Biochemist: The target is a TPR-region domain-containing protein from Onchocercidae, and the binder is a 72-residue miniprotein.
Target sequence: MEWRNELDLYESGLQVCPNNAKIHYNIAKIMADNGDINRATVNYINALRLNPTYENAMNNLANIYLKYDRNIEAEQLLRKAIKIRPSFAAAWMNLGLAQLAQKRYKVNI
Starting binder sequence: DDDDDDDEKLKRLILKALNFLRFIADVLENNPGISKRKIKKLLDTYQELVKEVKEADDDDDDDDVQIAEFKV

A model of the two together, with the target as the first chain:
């Protein structure tokens, strides 16, 4: 119930600021944490449509892709996130996981 | 260039964790009868390396970014 109240707050924020990428990002996190992967995916994609360089959204969307064995799509997002912020440790770790899942054993940092 | 020492430490920790992850994958592939106790020890060591990577990351504001789980 408490996460529903937080979700209601973010959804009210969209009525006031419908083009706010951070709000979509926060909705996606709530949806993913509560097992609604489809709505999480849609909201991460909306965050990236509104802010195409949103590296945290790239990383978390890539993490969803890794969970469902979409490893090439995950790698593409993670390489973009690293290009935006080369010190993004989570993105580097997730890139290594994506490459391992594809049976590629070299990670060049 | 001296201002990159923290970045070099982070890169070494990331590489160390990923190299250990590849080691675990090789052990599992080559030892299908490995005991659950040995698997747990390997995964615990990997999780300690992931913790070191997270602690070395200067961006404490990334509290909601996720690192994927390695599935056995």
């Amino acid at each position: 119930m408490e996460w529903r109240n937080e979700l209601d707050l973010y959804e009210s924020g969209l009525q006031v600021c419908p083009n706010n990428a951070k709000i979509h990002y926060n909705i996606a996190k709530i949806m993913a944490d509560n097992g609604d992967i489809n709505r999480a995916t849609v909201n991460y994609i909306n965050a990236l449509r509104l802010n195409p360089t949103y590296e945290n959204a790239m990383n978390n969307l890539a993490n969803i892709y890794l969970k469902y064995d979409r490893n090439i799509e995950a790698e593409q997002l993670l390489r973009k996130a690293i290009k935006i912020r080369p010190s993004f440790a989570a993105a580097w770790m997730n890139l290594g996981l994506a490459q391992l899942a594809q049976k590629r054993y070299k990670v060049n940092i | 260039d001296d201002d990159d020492d923290d970045d070099e430490k982070l890169k070494r920790l990331i590489l160390k964790a990923l190299n250990f992850l590849r080691f675990i994958a090789d052990v599992l592939e080559n030892n299908p009868g490995i005991s659950k106790r040995k698997i747990k020890k390997l995964l615990d060591t990997y999780q300690e390396l992931v913790k070191e990577v997270k602690e070395a990351d200067d961006d404490d504001d990334d509290d909601d970014v996720q690192i994927a789980e390695f599935k056995v």
Where does the binder sit?

Structural biologist: On a surface made mostly of target helices. One part is greasy: Ala89, Ala90, Trp92, Met93, Leu97 and Leu100. Around it lie polar and charged residues, including Tyr25, Lys29, Asn56, Asn59, Asn60, Arg85 and Lys103. The binder brings two helices and a C-terminal loop. Leu10, Ile14, Leu18 and Leu21 of helix 1 and Tyr46 and Val53 of helix 2 face the greasy part, while the acidic loop runs along the asparagines and basic residues. Everything here, structures and verdicts alike, is computed from modelled complexes; nothing is measured.

Biochemist: The first step combines L10N, D59E and D64T. Is the variant a gain or a loss for binding, in your view?

Structural biologist: Seemingly a loss, and a large one by prediction, so the start remains the incumbent. Leu10 rests on the target's Ala89, Asp59 forms a salt bridge with Arg85, and Asp64 pairs with Lys29 while its backbone hydrogen-bonds to Asn60. With the changes, the model can't place the binder reliably. One likely factor is that threonine has no charge to offer Lys29, but the three changes can't be separated.

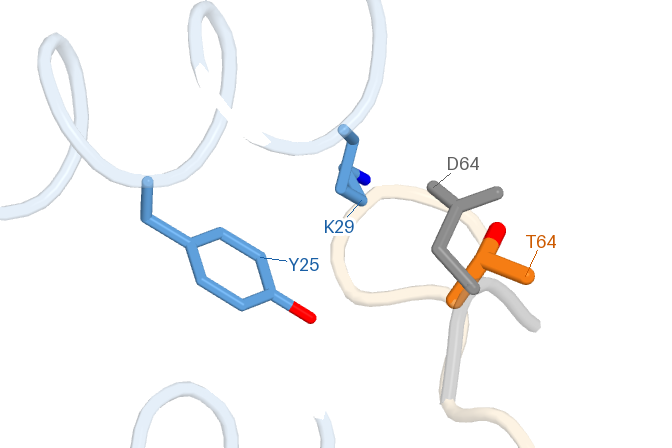
Close-up of D64T, with the old side chain in gray, the new one in orange and the target's Tyr25 and Lys29 in blue. These views use one predicted model apiece and draw its polar contacts as dashes; a bond that most other predictions lack is treated as absent in the text.

Biochemist: Next, D5E, D7K and D57S. What happens to binding when the binder carries these?

Structural biologist: Binding probably improves, and this variant becomes the incumbent. Positions 5 and 7, near the start of helix 1, have no steady contact before or after. In the loop, Asp57 lies against Ala89, and Ser57 only grazes it. Its neighbour Asp59 now reaches Phe88 and Ala89. Perhaps an uncharged serine sits more easily beside alanine, though the contacts don't settle which change helps.

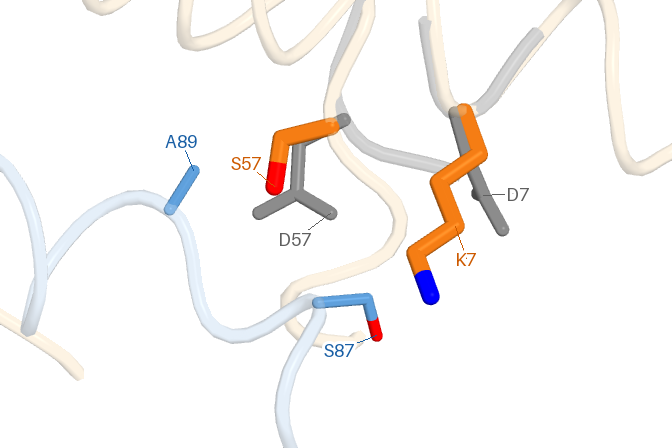
Close-up of D57S and D7K, with the target's Ser87 and Ala89.

Biochemist: True or false: L10E plus L21R plus F70L strengthens binding to the target.

Structural biologist: False; predicted binding gets much weaker, and the incumbent stays. Leu21 on helix 1 and Phe70 in the loop both cover Leu97 and Leu100, while Leu10 covers Ala89. No dependable placement survives the changes. Two charged side chains replacing leucines on a greasy surface are a plausible cause; F70L, which stays nonpolar, is harder to judge.

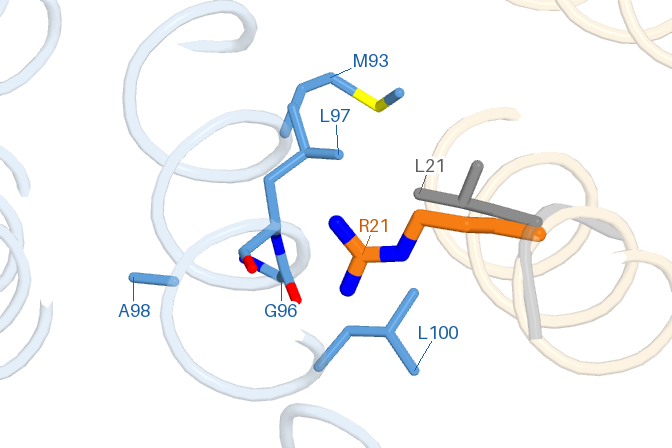
Close-up of L21R, the variant laid onto the earlier design's pose, with the target's Met93, Gly96, Leu97, Ala98 and Leu100.

Biochemist: Now L15I, R22W, I39L and D64G. How does this variant fare against the incumbent?

Structural biologist: It fares better, by prediction, and all four changes carry forward. On helix 1, Arg22 hardly meets Tyr105, whereas Trp22 lies on Leu100, a sensible match of nonpolar surfaces. Ile15 loses a contact with Ile109, and position 39 on helix 2 touches nothing steadily. Gly64 keeps the backbone hydrogen bond to Asn60, which needs no side chain. Elsewhere, Lys71 gains side-chain hydrogen bonds to the backbone of Leu66 and Lys67, while Asp59 gives up Phe88 and Ala89.

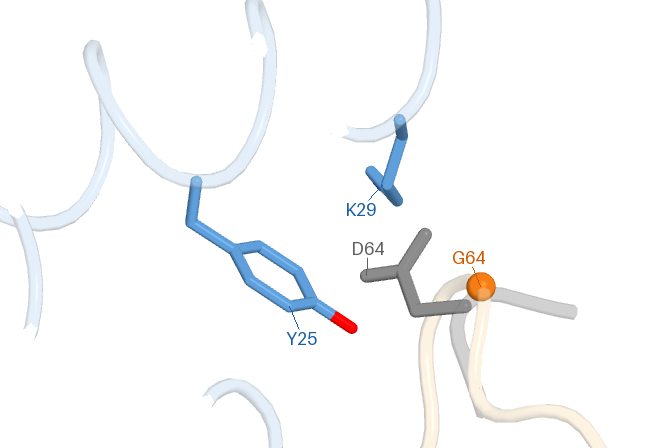
Close-up of D64G, with the target's Tyr25 and Lys29.

Biochemist: Up, down, or flat: predicted binding after R37K and Y46A?

Structural biologist: Down, steeply, so the incumbent holds. Both residues are on helix 2. Position 37 has no steady contact with either side chain, but Tyr46 packs on Met93 and Ala46 doesn't reach it. The lost aromatic bulk is the likelier culprit, though the pair was never split.

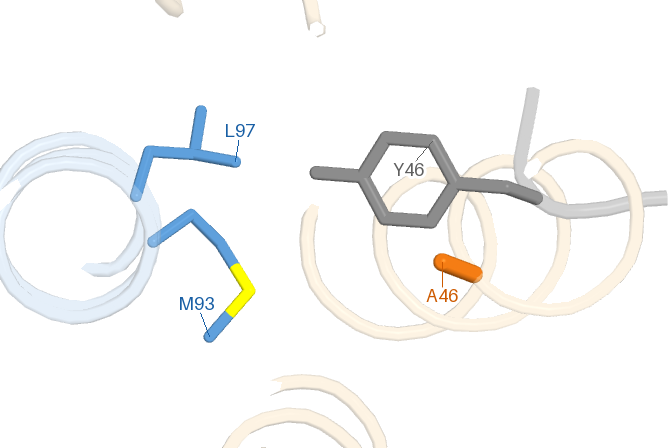
Close-up of Y46A, with the target's Met93 and Leu97.

Biochemist: Say the binder carries A17V, L18I, D62N and K71D. Gain, loss, or no real change in binding?

Structural biologist: Loss, predicted to be large; none of the four is kept. On helix 1, Val17 still meets Met93, but Ile18 gives up Met93 and Gly96 for a faint touch on Trp92. In the loop, Asn62 trades a salt bridge with Arg85 for a hydrogen bond. Lys71 had held the backbone of Leu66 and Lys67 and paired with the target's Asp69; Asp71 holds nothing. An acid facing Asp69 looks unfavourable, though it shares the blame with the other changes.

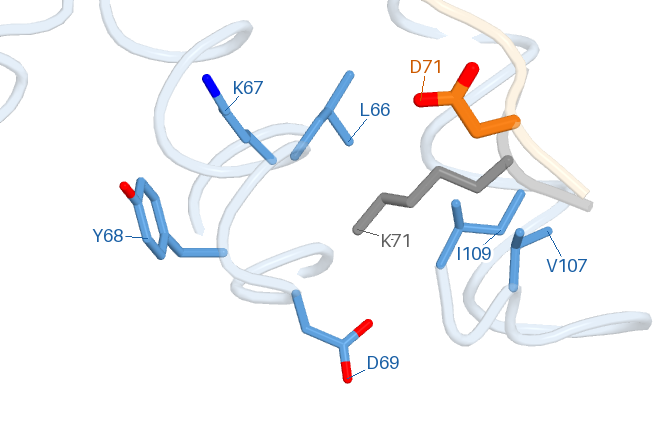
Close-up of K71D, with the target's Leu66, Lys67, Tyr68, Asp69, Val107 and Ile109.

Biochemist: I14Y, L18M and F70I come next. Gain or loss for binding, in your view?

Structural biologist: Seemingly a loss, again a big one in the predictions, and the incumbent is unchanged. Ile14 covers Ala89 and Trp92, Leu18 covers Met93 and Gly96, and Phe70 covers Leu97 and Leu100. The variant has no trustworthy pose, so its new contacts can't be read. The replacements are all largely nonpolar, so polarity alone doesn't explain the result.

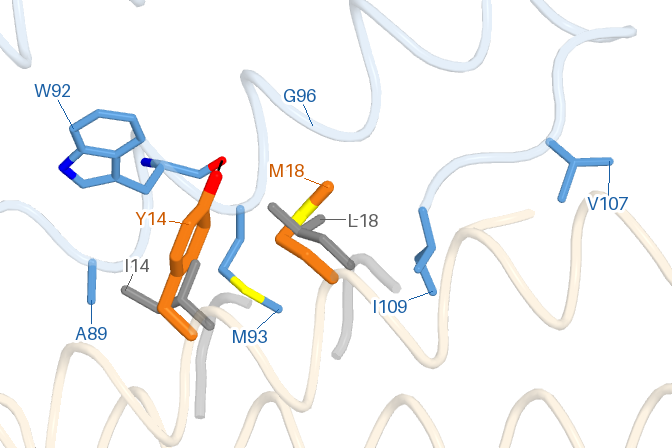
Close-up of I14Y and L18M, with the target's Ala89, Trp92, Met93, Gly96, Val107 and Ile109.

Biochemist: What happens to binding when the binder carries L10I, G64Y and E69M?

Structural biologist: Binding probably deteriorates, plainly though not drastically, and the incumbent stays. Tyr64 does find partners: a hydrogen bond to Asp33, packing on Asn60, and backbone hydrogen bonds to Asn59, Asn60 and Asn94. But the binder shifts. Asp63 loses Tyr25 and Lys29, Val65 loses Asn56, and Ile10 no longer meets Ala89. Position 69 had little contact to lose. The bulky tyrosine may be what displaces the loop.

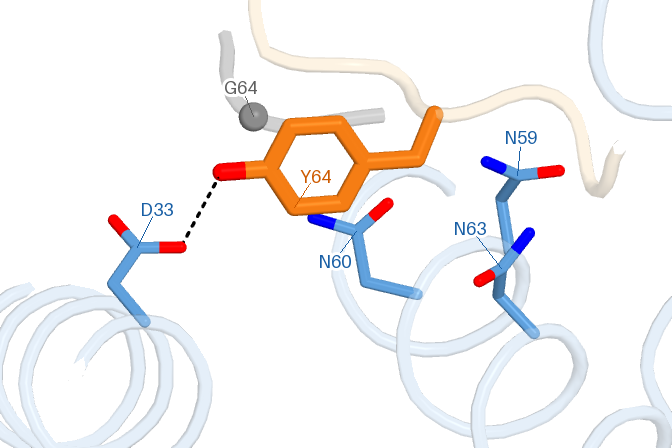
Close-up of G64Y, the old binder laid onto the new pose, with the target's Asp33, Asn59, Asn60 and Asn63.

Biochemist: True or false: L10A plus I14F plus Y46F plus I67L strengthens binding.

Structural biologist: False; predicted binding gets far weaker, and the incumbent survives. These positions line the greasy surface: Leu10 on Ala89, Ile14 on Ala89 and Trp92, Tyr46 on Met93, and the loop's Ile67 on Ala90 and Met93. The changed binder can't be placed with confidence. Ala10 offers less surface than leucine, but the other three stay bulky, and the contacts don't single out a cause.

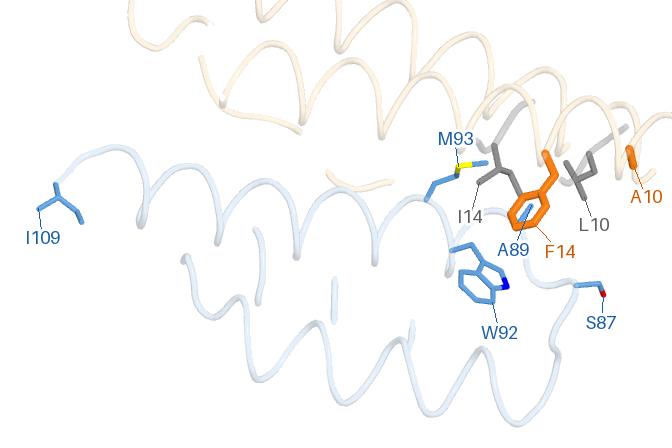
Close-up of I14F and L10A, with the target's Ser87, Ala89, Trp92, Met93 and Ile109.

Biochemist: How does K11H plus L18S plus G64Y plus A68N fare against the incumbent?

Structural biologist: It fares much worse, by prediction, and is set aside. Ser18 loses Met93 and Gly96, as expected of a small polar side chain in a greasy spot. In the loop, Asn68 loses Leu66 and the backbone hydrogen bond to Asn94. Tyr64 has backbone bonds to Asn59, Asn63 and Asn94, but the pose moves again, and Asp63 once more loses Tyr25 and Lys29. Position 11 has no steady contact either way.

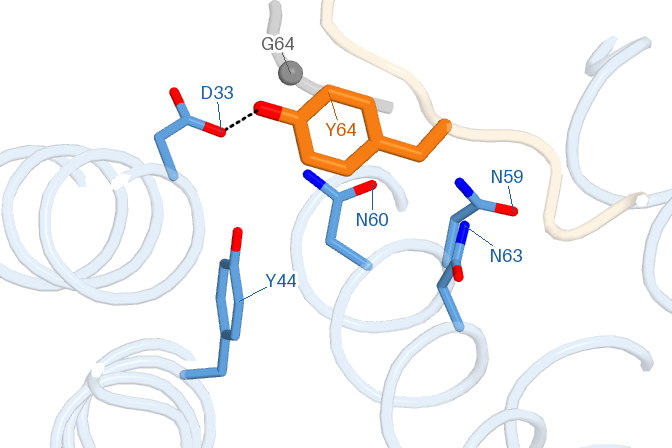
Close-up of G64Y, the old binder laid onto the new pose, with the target's Asp33, Tyr44, Asn59, Asn60 and Asn63.

Biochemist: Up, down, or flat: predicted binding after L21K, V50A, D63E and I67V?

Structural biologist: Down, by a wide margin; the incumbent stands. Leu21 lies on Leu97 and Leu100, Val50 of helix 2 brushes Met93, and Ile67 covers Ala90 and Met93. Asp63 pairs with Lys29 and hydrogen-bonds to Tyr25 through its backbone. No reliable pose remains. A charged lysine against two leucines is a reasonable suspect. Glutamate keeps the charge at 63, so its share is unclear.

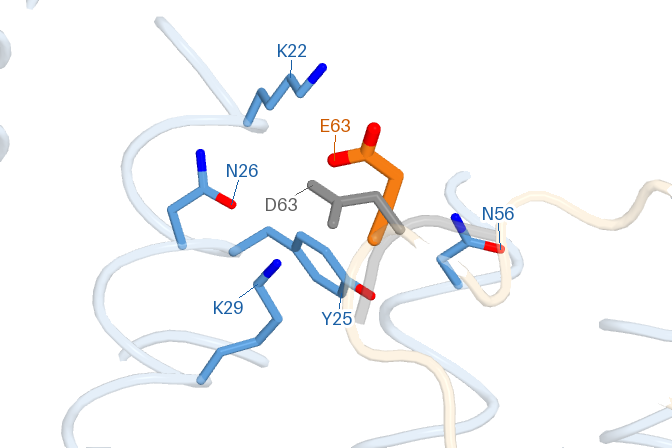
Close-up of D63E, with the target's Lys22, Tyr25, Asn26, Lys29 and Asn56.

Biochemist: Say the binder carries L10V, E29W, I67H and K71R. Gain, loss, or no real change?

Structural biologist: Loss, predicted to be severe, so nothing is carried forward. Leu10 and Ile67 make the greasy contacts already described, Lys71 holds Leu66, Lys67 and Asp69, and Glu29 on helix 1 touches nothing steadily. The variant can't be docked dependably. Histidine is a more polar fit for Ala90 and Met93 than isoleucine, which may hurt. Arg71 keeps the positive charge, so charge alone can't account for any harm there.

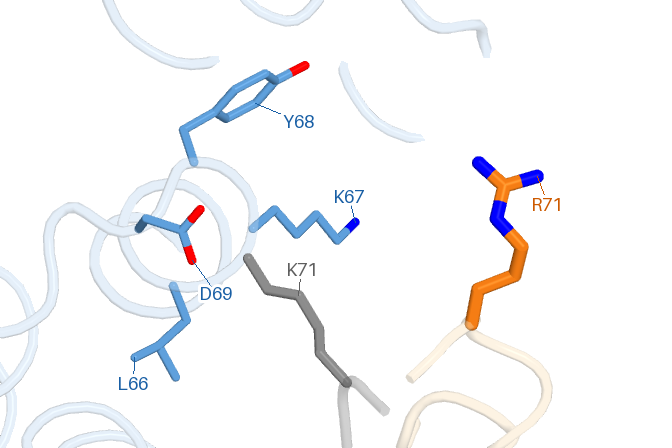
Close-up of K71R, the variant laid onto the earlier design's pose, with the target's Leu66, Lys67, Tyr68 and Asp69.

Biochemist: Now I14G and W22R, which puts the starting arginine back at 22. Gain or loss, in your view?

Structural biologist: Seemingly a gain, by prediction, and this becomes the incumbent. Gly14 only skims Ala89, Trp92 and Met93, where isoleucine packed. Arg22 leaves Leu100, hydrogen-bonds to Gln99 and sits near the like-charged Arg79. Leu18 loses Met93, Leu21 loses Leu100, and Asp59 loses Arg85. In return, Lys7 and Leu10 reach Ser87, and Lys11 reaches Pro86. Those contacts near the start of helix 1 may compensate, but the tally doesn't fully explain the improvement.

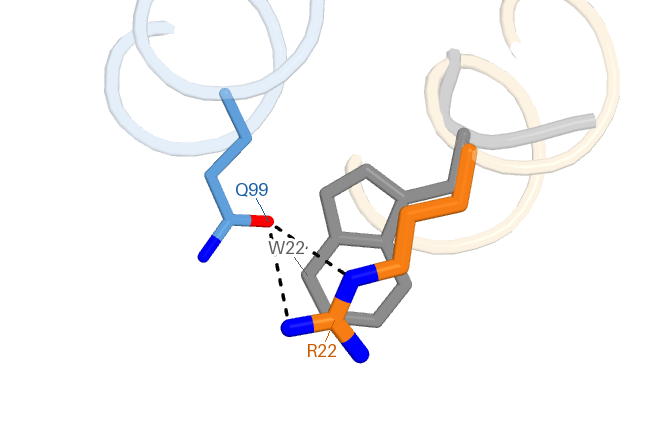
Close-up of W22R, the old binder laid onto the new pose, with the target's Gln99.

Biochemist: What happens to binding when the binder carries L10M and G64K?

Structural biologist: Binding probably deteriorates, to a plain degree, and the incumbent remains. Met10 stays on Ser87, just as Leu10 does. Lys64, however, loses the backbone hydrogen bonds to Tyr25 and Asn60. Nearby, Asp61 loses its backbone bonds to Asn56 and Arg85, and Asp62 loses its salt bridge with Arg85. A positive charge added beside basic residues could unsettle this loop.

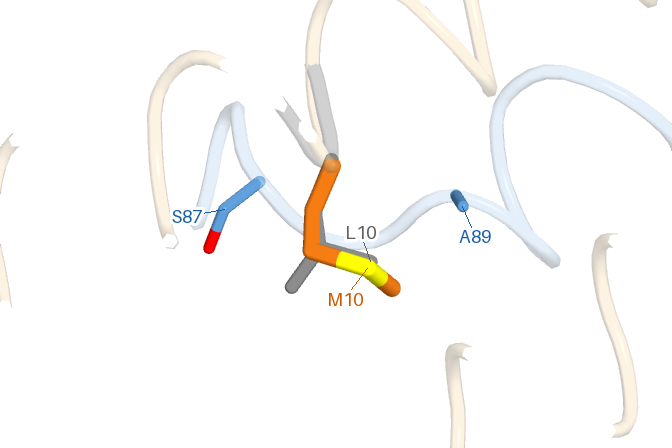
Close-up of L10M, with the target's Ser87 and Ala89.

Biochemist: True or false: G14I plus F20Y plus V50M plus D60G strengthens binding.

Structural biologist: False; predicted binding gets much weaker, and Gly14 stays in the incumbent. Ile14 packs on Ala89 and Trp92 again, Leu18 regains Met93 and Asp59 regains Arg85. Yet Lys7 loses Ser87, Lys11 loses Pro86 and Ile15 loses Trp92. Met50 still meets Met93, and positions 20 and 60 have no steady contact. The contacts don't explain so large a drop.

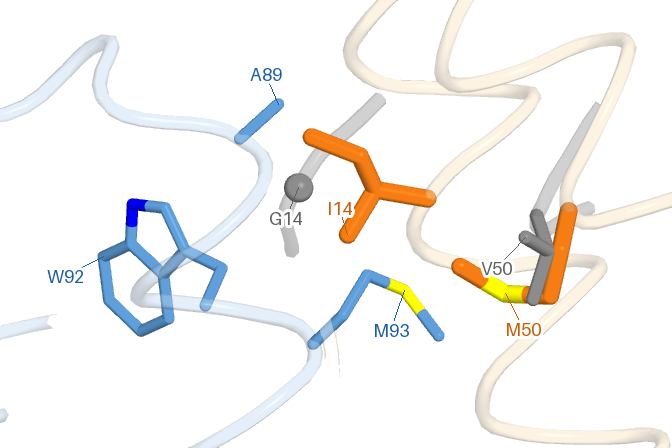
Close-up of G14I and V50M, with the target's Ala89, Trp92 and Met93.

Biochemist: How does L21F plus D26L plus L28I plus V53I fare against the incumbent?

Structural biologist: It fares far worse, by prediction, and is dropped. Phe21 keeps Met93, Gly96 and Leu97. Ile53 keeps Ala89 and Met93 but loses Ala90, and Ile28 trades a faint touch on Leu100 for one on Val107. The clearest loss is on helix 1, where Asp26 forms a salt bridge with Lys103 that leucine can't make. That probably contributes, alongside whatever the other changes do.

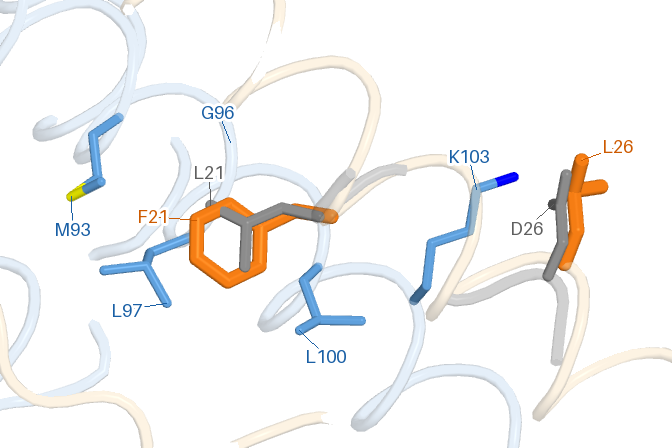
Close-up of L21F and D26L, with the target's Met93, Gly96, Leu97, Leu100 and Lys103.

Biochemist: Up, down, or flat: predicted binding after L18F, S57M and F70V?

Structural biologist: Up, and the variant becomes the incumbent. Leu18 packs on Trp92 and Leu95; Phe18 covers those plus Gly96 and Gln99, so a larger aromatic surface may help. Val70 keeps Leu97 but drops Leu100, and position 57 has no steady contact. Lys11 gains Ser87, while Leu10 loses it and Arg22 loses Gln99 along with its proximity to Arg79.

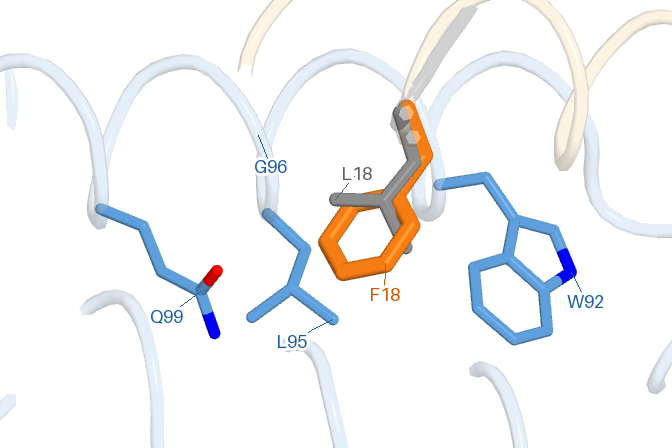
Close-up of L18F, with the target's Trp92, Leu95, Gly96 and Gln99.

Biochemist: Which design ends up best?

Structural biologist: That last one, predicted to be far better than the start, with a confidently modelled interface.
Final binder sequence: DDDDEDKEKLKRLGIKAFNFLRFIADVLENNPGISKRKLKKLLDTYQELVKEVKEAMDDDDDDGVQIAEVKV

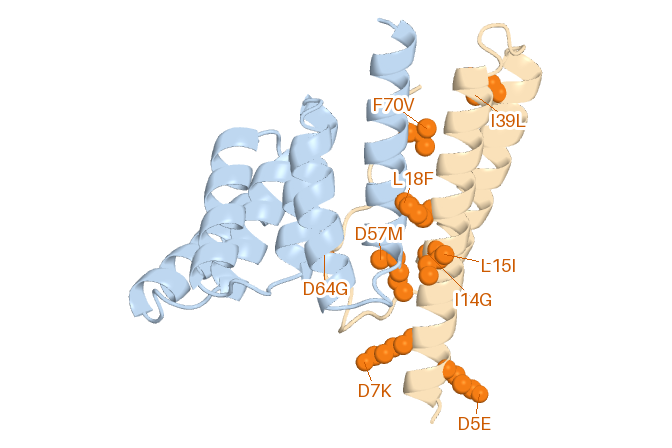
The whole final complex, with the target in pale blue, the binder in pale orange and the side chains that differ from the start as orange spheres.

Biochemist: So what does this target want from a binder?

Structural biologist: The predictions favor a greasy core with a charged, closely fitted rim. On helix 1, keep leucine at 21 for Met93, Gly96 and Leu97; arginine, lysine and phenylalanine there all appear in losing sets. Keep leucine at 10 too, since six replacements all came in losing sets. Position 18 favors a large nonpolar side chain, with phenylalanine the best seen, and position 14 seems to prefer glycine to bulk. On helix 2, Tyr46 looks valuable against Met93.

In the loop, Ile67 suits Ala90 and Met93. Position 64 favors glycine: threonine, tyrosine and lysine all sit in losing variants. For the rim, keep acids at 26 for Lys103 and at 62 for Arg85, and lysine at 71 for Asp69 and the nearby backbone.

Avoid charge on the greasy surface, bulk at 64, and acid beside Asp69. Positions 22 and 57 look more forgiving, as different residues there appear in improved designs. Every step mixes changes, though, so these are leanings, not isolated effects.